The target is the heme-degrading monooxygenase HmoA from Rhizomicrobium. Its site spans short helical stretches, neighboring strands and loops, with many charged side chains and a few nonpolar ones. A 71-residue minibinder meets it with two helices and the loop between them.

Target sequence: MIVRVWTGDALEENAEEYRRQFAEVYLRRFKAIKGFHGVQVLERVHHNHIEFVIISRWDSMDAIHEYTGERADHAVLEKETREALARYDEKVKHYVLVLEENR

Starting binder sequence: SSKKRKLNAEEKEEVIEDIEMLLEMAENAQKRLRRVEENPDGEDAEEEIRAIKKMMMQILKHMEKKIKMLQ

A model of the two together, with the target as the first chain:
Amino acid sequence: MIVRVWTGDALEENAEEYRRQFAEVYLRRFKAIKGFHGVQVLERVHHNHIEFVIISRWDSMDAIHEYTGERADHAVLEKETREALARYDEKVKHYVLVLEENR
Amino acid sequence: SSKKRKLNAEEKEEVIEDIEMLLEMAENAQKRLRRVEENPDGEDAEEEIRAIKKMMMQILKHMEKKIKMLQ
Repeated sequence: MIVRVWTGDALEENAEEYRRQFAEVYLRRFKAIKGFHGVQVLERVHHNHIEFVIISRWDSMDAIHEYTGERADHAVLEKETREALARYDEKVKHYVLVLEENR
Repeated sequence: SSKKRKLNAEEKEEVIEDIEMLLEMAENAQKRLRRVEENPDGEDAEEEIRAIKKMMMQILKHMEKKIKMLQ
């Protein structure tokens, strides 16, 4: 199981546009890939902006390559998404999930 | 429109941190502008310039609000 982590920030007036784009564009793309296992979207509210953390889980790097194409270490962001974000990770880290405990 | 009250020391520190985060966002917008300057005749250059200007104006508006809170 491979975990892909991306972060970005939207000014408060642009946060809902990012939420809409995530649901309509990126979530749909994830769900179309056979090796996609799930995603968690975290928000942290600051005074004038929203911090987003996207944590996605995948069978393998091959599954991630179906989403990203050749350059898996780079963020997949459409032009409209980059316009809604004041800051975003251009590079993305991947982790091997070695322990998960649920109670 | 209206100012509410004076901030205590902890609240002023939070406002200063917000300004620092806004500055990082402005630096990111500057990086986007430098990329456009490297390809000024690109098909999307005018749209990208407009998007960068909009983001910078939004950041400056937030900065103005934060600076006024420290006064």

Every structure and binding outcome here is a prediction from a modeled interface, not a measurement. Each round tests one substitution against the reference, the best design so far, which is initially the starting binder.

## Round 1: D18H

Binder Asp18, in the first helix, packs against the target's loop residue His47 and hydrogen bonds to it. What consequence does D18H have for binding?

Predicted binding becomes much weaker. The variant has no reliable modeled placement, so its contacts are unknown. A small carboxylate plausibly partners the target histidine better than a second ring does.

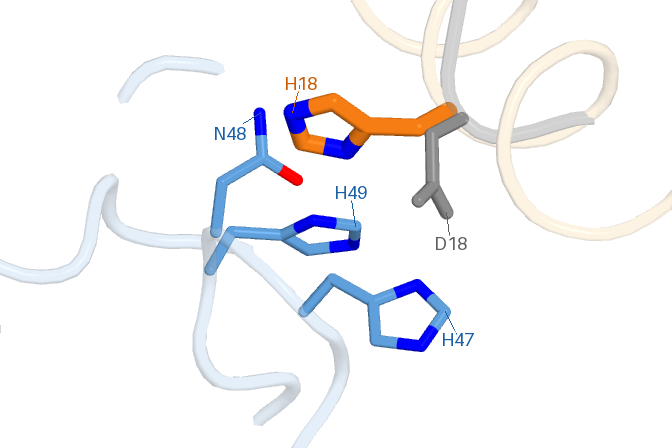
D18H, laid onto the earlier design's pose near target His47, Asn48 and His49, with the old side chain gray, the new one orange and target residues blue. Dashes in these pictures mark polar contacts in a single prediction; some don't hold up in repeat predictions, and the text doesn't count them.

## Round 2: M55F

Binder Met55, in the second helix, rests on target Ala86. Does M55F weaken or strengthen the association?

It is predicted to weaken it greatly, and no trustworthy arrangement emerges. Phenylalanine is also nonpolar, but its rigid ring may not fit where flexible methionine does.

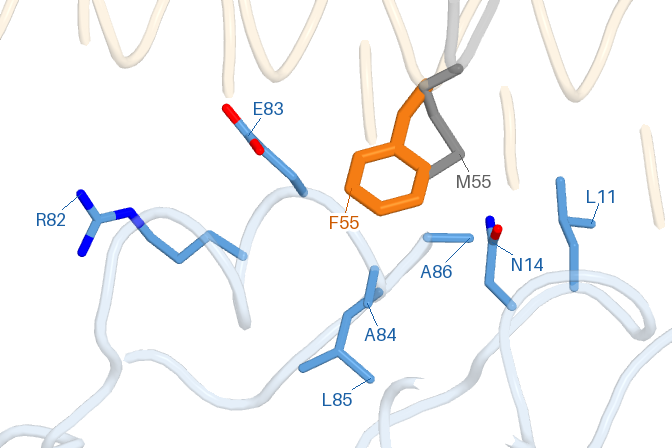
M55F with target Leu11, Asn14 and Arg82 through Ala86.

## Round 3: D18L

Does D18L, which replaces the binder aspartate bonded to target His47, damage the interface?

Yes, predicted binding suffers, and the binder's position is uncertain. Leucine is close to aspartate in shape but cannot hydrogen bond through its side chain. Together with histidine, it suggests that the carboxylate itself is useful here.

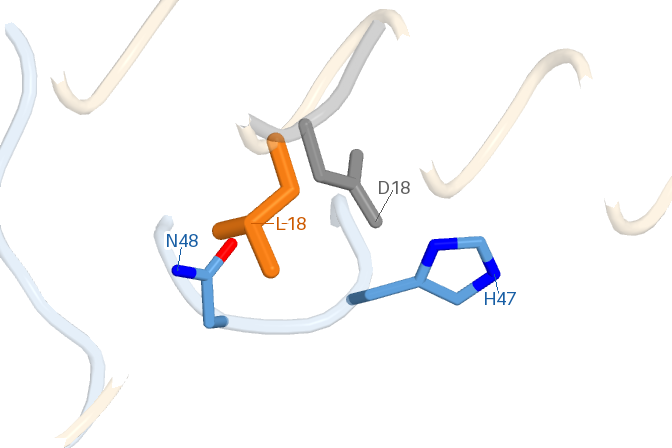
D18L, laid onto the earlier design's pose beside target His47 and Asn48.

## Round 4: M55W

M55W puts tryptophan where binder Met55 meets target Ala86. Is it worth synthesizing for tighter binding?

No, it is predicted to bind far worse. The model again offers no dependable complex, but two aromatic setbacks suggest little room for a ring.

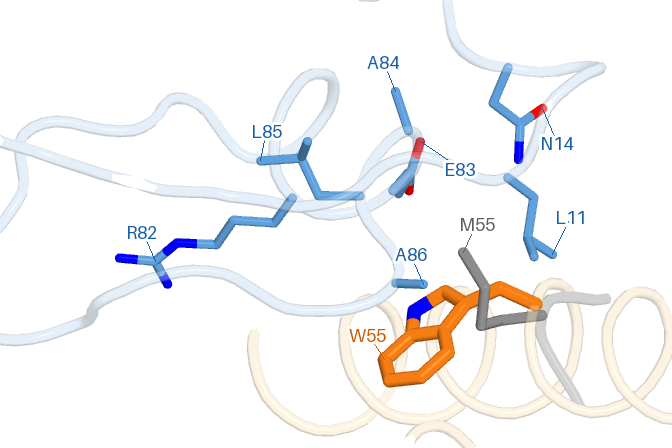
M55W with target Leu11, Asn14 and Arg82 through Ala86.

## Round 5: D44Q

Asp44, in the binder's loop, forms a salt bridge with target Lys79. What does D44Q do to binding?

Predicted binding is essentially unchanged, so Asp44 stays. Glutamine only grazes Lys79, and binder Glu14 loses its packing on target His47. The bridge may be dispensable because binder Glu47 also pairs with that lysine in the reference.

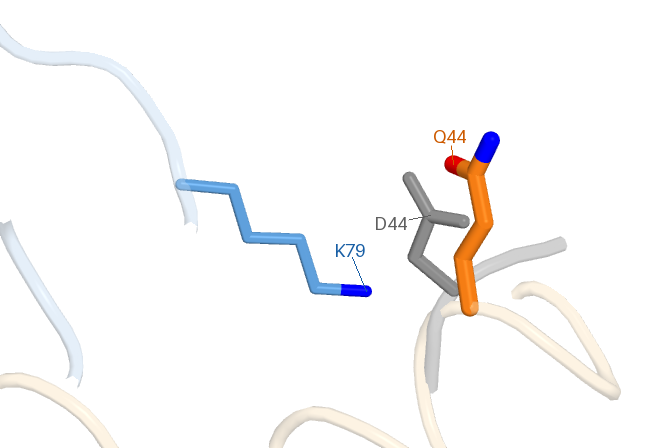
D44Q beside target Lys79.

## Round 6: Q58Y

Binder Gln58, in the second helix, lies against target Leu11 and Glu13 and hydrogen bonds to Asn14. Does Q58Y loosen or tighten the association?

It loosens it sharply in the prediction, leaving the binding geometry unresolved. A bulky ring probably cannot reproduce the hydrogen bond made by the slim amide.

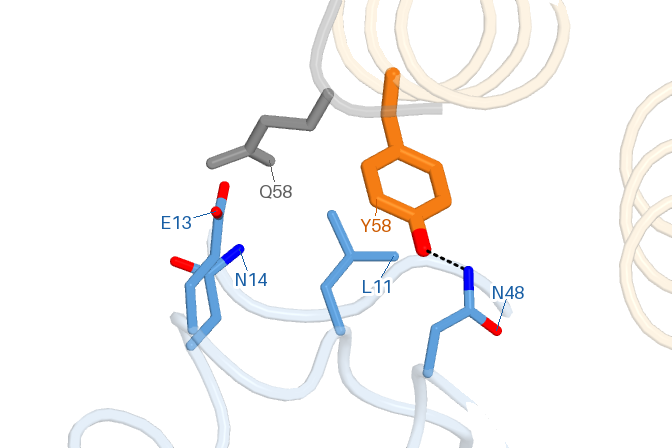
Q58Y among target Leu11, Glu13, Asn14 and Asn48.

## Round 7: H62T

One turn along, binder His62 touches target Leu11, Glu12, Glu13 and Asn48, and hydrogen bonds to Glu13. Does H62T harm the interface?

Yes, binding is expected to suffer. No credible placement is found, but threonine is probably too short to span those four residues.

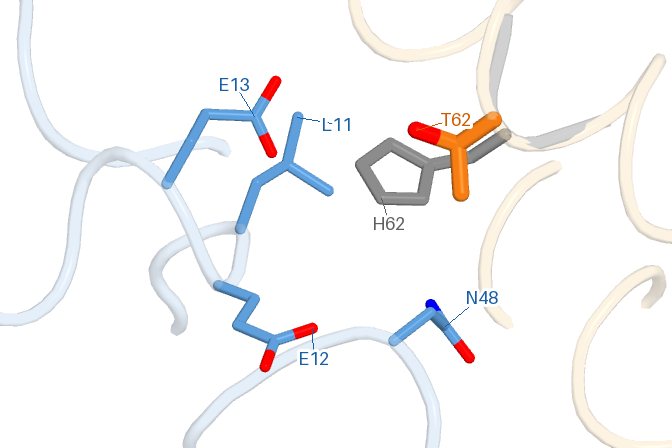
H62T with target Leu11, Glu12, Glu13 and Asn48.

## Round 8: A51L

Binder Ala51, in the second helix, sits against target Glu83. Is A51L worth making for a tighter complex?

No, its predicted binding is worse, and how it would sit is unclear. The close approach to Glu83 may leave space for little more than a methyl group.

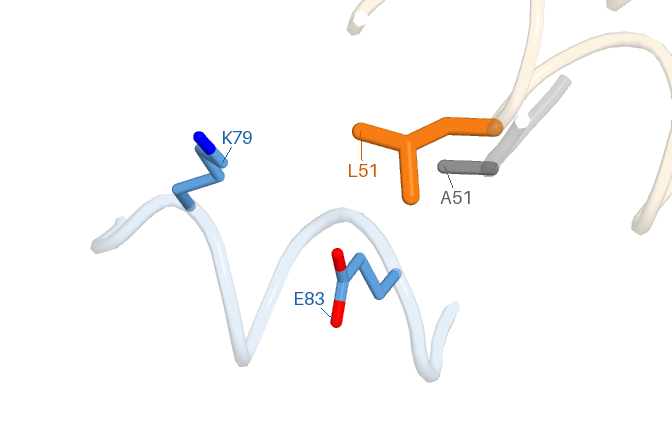
A51L near target Lys79 and Glu83.

## Round 9: M21K

Binder Met21, in the first helix, packs on target His46 and His49. How does M21K affect binding?

Predicted binding becomes stronger, and this variant becomes the reference. Lys21 keeps the His49 contact but not the one with His46, while binder Glu14 loses contact with target His47. These contacts do not explain the gain, though a positive charge may suit the target's nearby acidic groups.

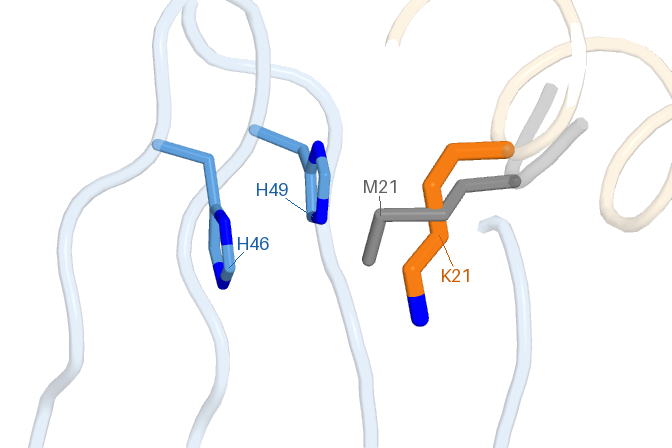
M21K beside target His46 and His49.

## Round 10: M55R

In the new reference, binder Met55 touches both Leu11 and Ala86 of the target. Does M55R weaken or strengthen the association?

It weakens it severely in the model, which cannot place the binder with confidence. Arginine brings bulk and charge to a nonpolar patch. All three replacements are larger than methionine, consistent with a tight space.

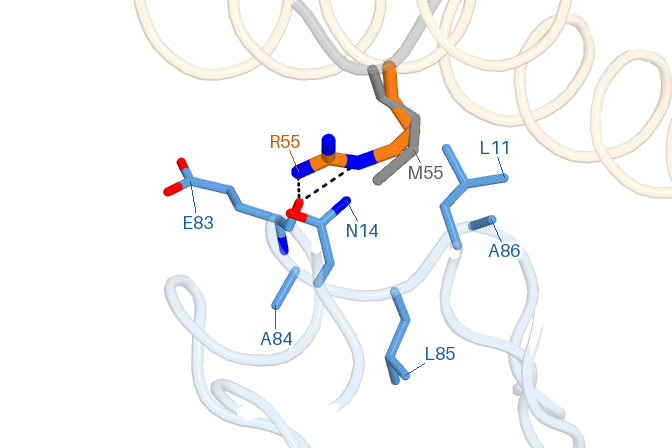
M55R with target Leu11, Asn14 and Glu83 through Ala86.

## Round 11: N28F

Binder Asn28, in the first helix, hydrogen bonds to the backbone of target Ala86. Does N28F damage the interface?

No, it is predicted to benefit binding greatly, and Phe28 joins Lys21 in the reference. The ring lies on target Arg87 and Tyr88, and binder Glu47 gains packing on target Lys79. Broad contact with the strand probably outweighs one lost hydrogen bond.

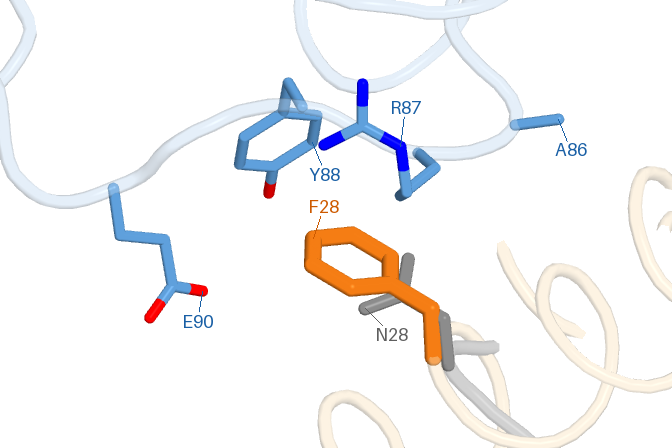
N28F with target Ala86, Arg87, Tyr88 and Glu90.

## Round 12: K66Q

Binder Lys66, late in the second helix, hydrogen bonds to target Asn48. Is K66Q worth synthesizing to improve affinity?

Probably not, as predicted binding is about the same, and Lys66 stays. Glutamine just brushes target His47 and Asn48, and binder Asp18 loses its hydrogen bond to His47. Neither bond seems essential by itself, so the value of Asp18 may also lie in its charge and size.

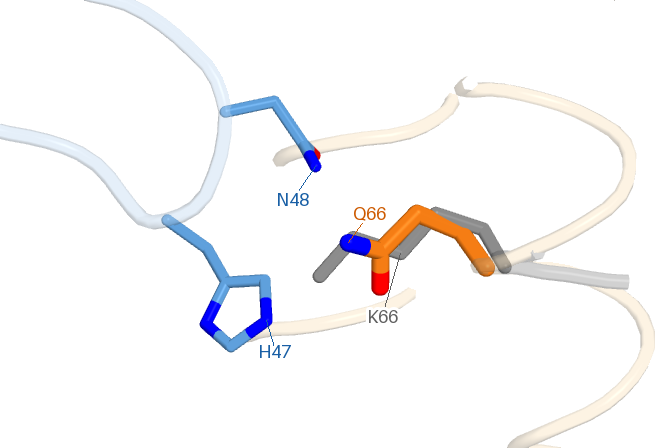
K66Q near target His47 and Asn48.

## Round 13: L22V

Binder Leu22, in the first helix, makes only glancing contact with target Leu11 and Asn48. What consequence does L22V have?

Predicted binding becomes much weaker. Val22 has no persistent target contact, and binder Met55 comes off target Leu11, although binder Lys21 gains a salt bridge with target Glu51. Leucine may support the surrounding packing, and valine is also less favorable in a helix.

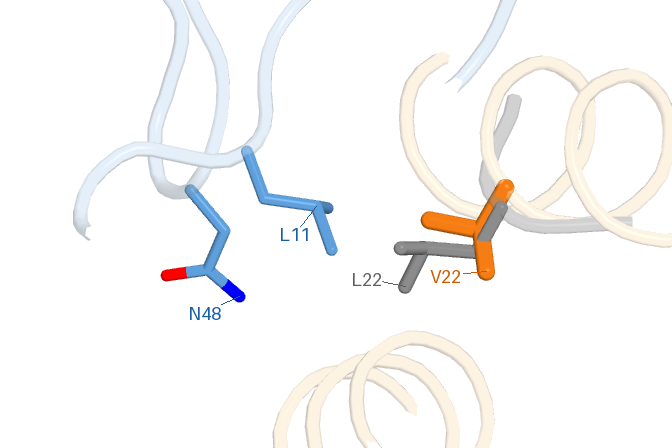
L22V with target Leu11 and Asn48.

## Round 14: E47Y

Binder Glu47, early in the second helix, packs and forms a salt bridge with target Lys79, but lies near the like-charged Glu83. Does E47Y loosen or tighten the association?

It tightens it in the prediction, and Tyr47 is carried forward. The tyrosine covers target Lys79, Glu80 and Glu83 and hydrogen bonds to Glu83, probably replacing repulsion with useful contact.

Elsewhere, binder Lys31 gains a salt bridge with target Glu90, and binder Arg32 packs on target Arg82 despite their shared charge. Binder Met25 and Gln58 lose packing on target Asp9 and Leu11, respectively.

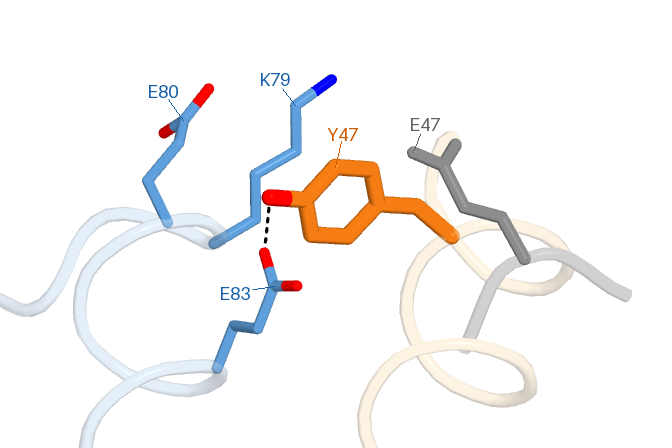
E47Y with target Lys79, Glu80 and Glu83.

## Round 15: Q58M

Binder Gln58 now engages the target through its hydrogen bond to Asn14. Does Q58M harm the interface?

Yes, predicted binding suffers. Methionine packs on target Leu11 and Glu13 but lacks that bond, while binder Asp18 and Tyr47 lose packing on target His47 and Glu80, respectively. As with tyrosine, nonpolar surface seems a poor exchange for the amide.

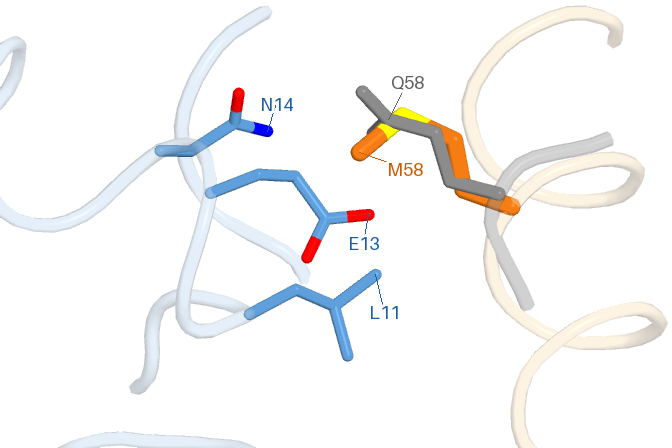
Q58M with target Leu11, Glu13 and Asn14.

## Round 16: R32Y

Binder Arg32, in the first helix, packs on target Arg82 and Tyr88, hydrogen bonding to Tyr88 and the Arg82 backbone. It also puts two positive charges close together. Is R32Y worth making for tighter binding?

No, it is expected to bind far worse. Tyrosine keeps only a hydrogen bond to Arg82. Binder Lys31 and Lys54 lose their salt bridges to target Glu90 and Glu83, and binder Tyr47 leaves target Glu80, although binder Glu48 gains contact with target Lys79. Arginine's reach and multiple hydrogen bond donors apparently outweigh the repulsion.

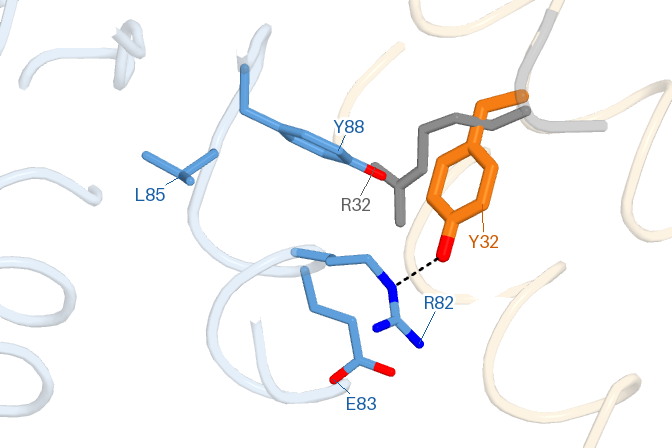
R32Y with target Arg82, Glu83, Leu85 and Tyr88.

## Round 17: Y47N

Binder Tyr47 spans target Lys79, Glu80 and Glu83, with a hydrogen bond to the last. What does Y47N do to binding?

Predicted binding becomes weaker. Asparagine scarcely reaches Lys79, and binder Phe28 and Lys31 lose their contacts with target Glu90. Binder Gln58 regains target Leu11 and the two arginines separate, without making up the loss. Asparagine is neutral too, so tyrosine's advantage probably involves its size and reach as well as the removal of charge.

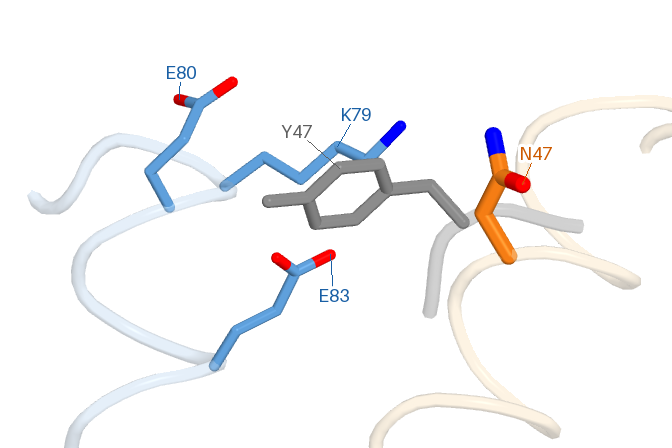
Y47N with target Lys79, Glu80 and Glu83.

## Round 18: F28Y

Binder Phe28 now rests on target Arg87, Tyr88 and Glu90. Does F28Y weaken or strengthen the association?

It is predicted to do neither, so Phe28 stays. Tyrosine keeps the packing on Arg87 and Tyr88 and adds hydrogen bonds to Glu90 and the Tyr88 backbone, while binder Lys31 loses its bridge to Glu90. The polar gains and losses may cancel, leaving the ring as the main contributor.

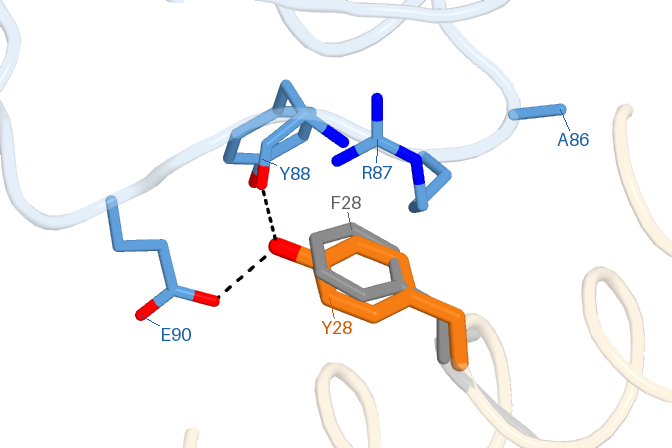
F28Y with target Ala86, Arg87, Tyr88 and Glu90.

## Round 19: F28V

F28V puts a small, branched side chain in place of the binder ring that covers target Arg87, Tyr88 and Glu90. Does it damage the interface?

Yes, binding is expected to suffer. Valine reaches only Arg87, and binder Tyr47 loses packing on target Glu80 and Glu83. Nonpolar character alone seems insufficient without the breadth of a ring.

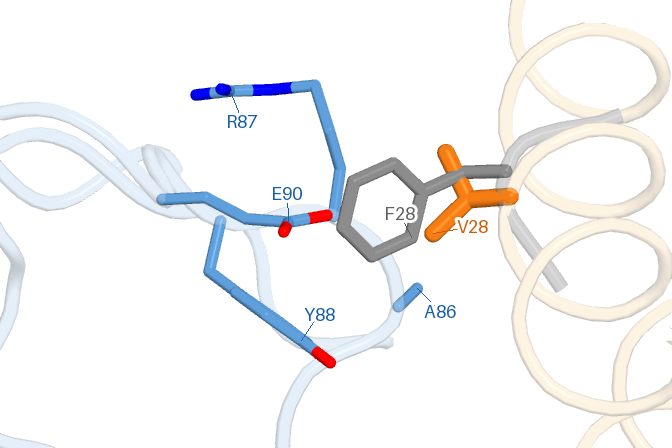
F28V with target Ala86, Arg87, Tyr88 and Glu90.

## What this target wants

The best design carries M21K, N28F and E47Y. It has a confidently modeled interface and is predicted to bind far better than the starting binder.

Final binder sequence: SSKKRKLNAEEKEEVIEDIEKLLEMAEFAQKRLRRVEENPDGEDAEYEIRAIKKMMMQILKHMEKKIKMLQ

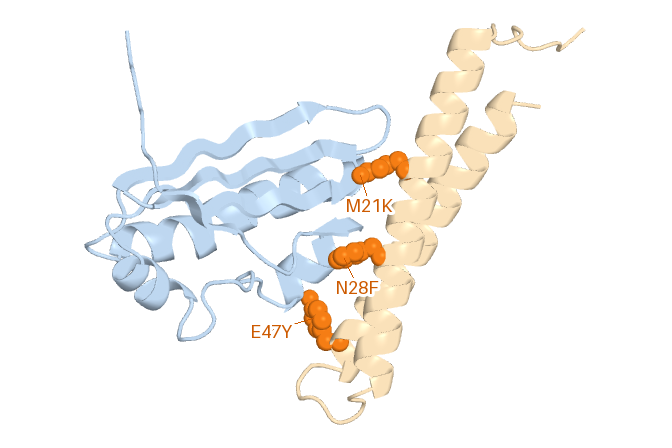
The whole final complex, with the target pale blue, the binder pale orange and the side chains that differ from the start shown as orange spheres.

The predictions favor aromatic rings at two binder positions: phenylalanine or tyrosine at 28, over target Arg87 and Tyr88, and tyrosine at 47, across target Lys79, Glu80 and Glu83. They also favor lysine at binder position 21, which in the final model packs on target His49 and forms a salt bridge with Asp9, despite lying near Arg87.

Several original binder residues are best kept. Asp18 offers a small acid to target His47, Arg32 reaches target Arg82 and Tyr88, Gln58 presents an amide to target Asn14, and His62 spans target Leu11 through Glu13. Flexible, nonpolar Met55 fits against target Leu11, Leu85 and Ala86, while Ala51 and Leu22 fare better than the one alternative tried at each. Binder positions 44 and 66 tolerate glutamine without predicted gain.

The predictions argue against extra bulk at binder positions 51 and 55, shorter side chains at 22, 28, 47 and 62, and giving up the native polar groups at 18, 32 and 58. Rings appear to help where there is a broad surface to cover, and to hurt where they crowd a close fit or replace well-placed hydrogen bonds.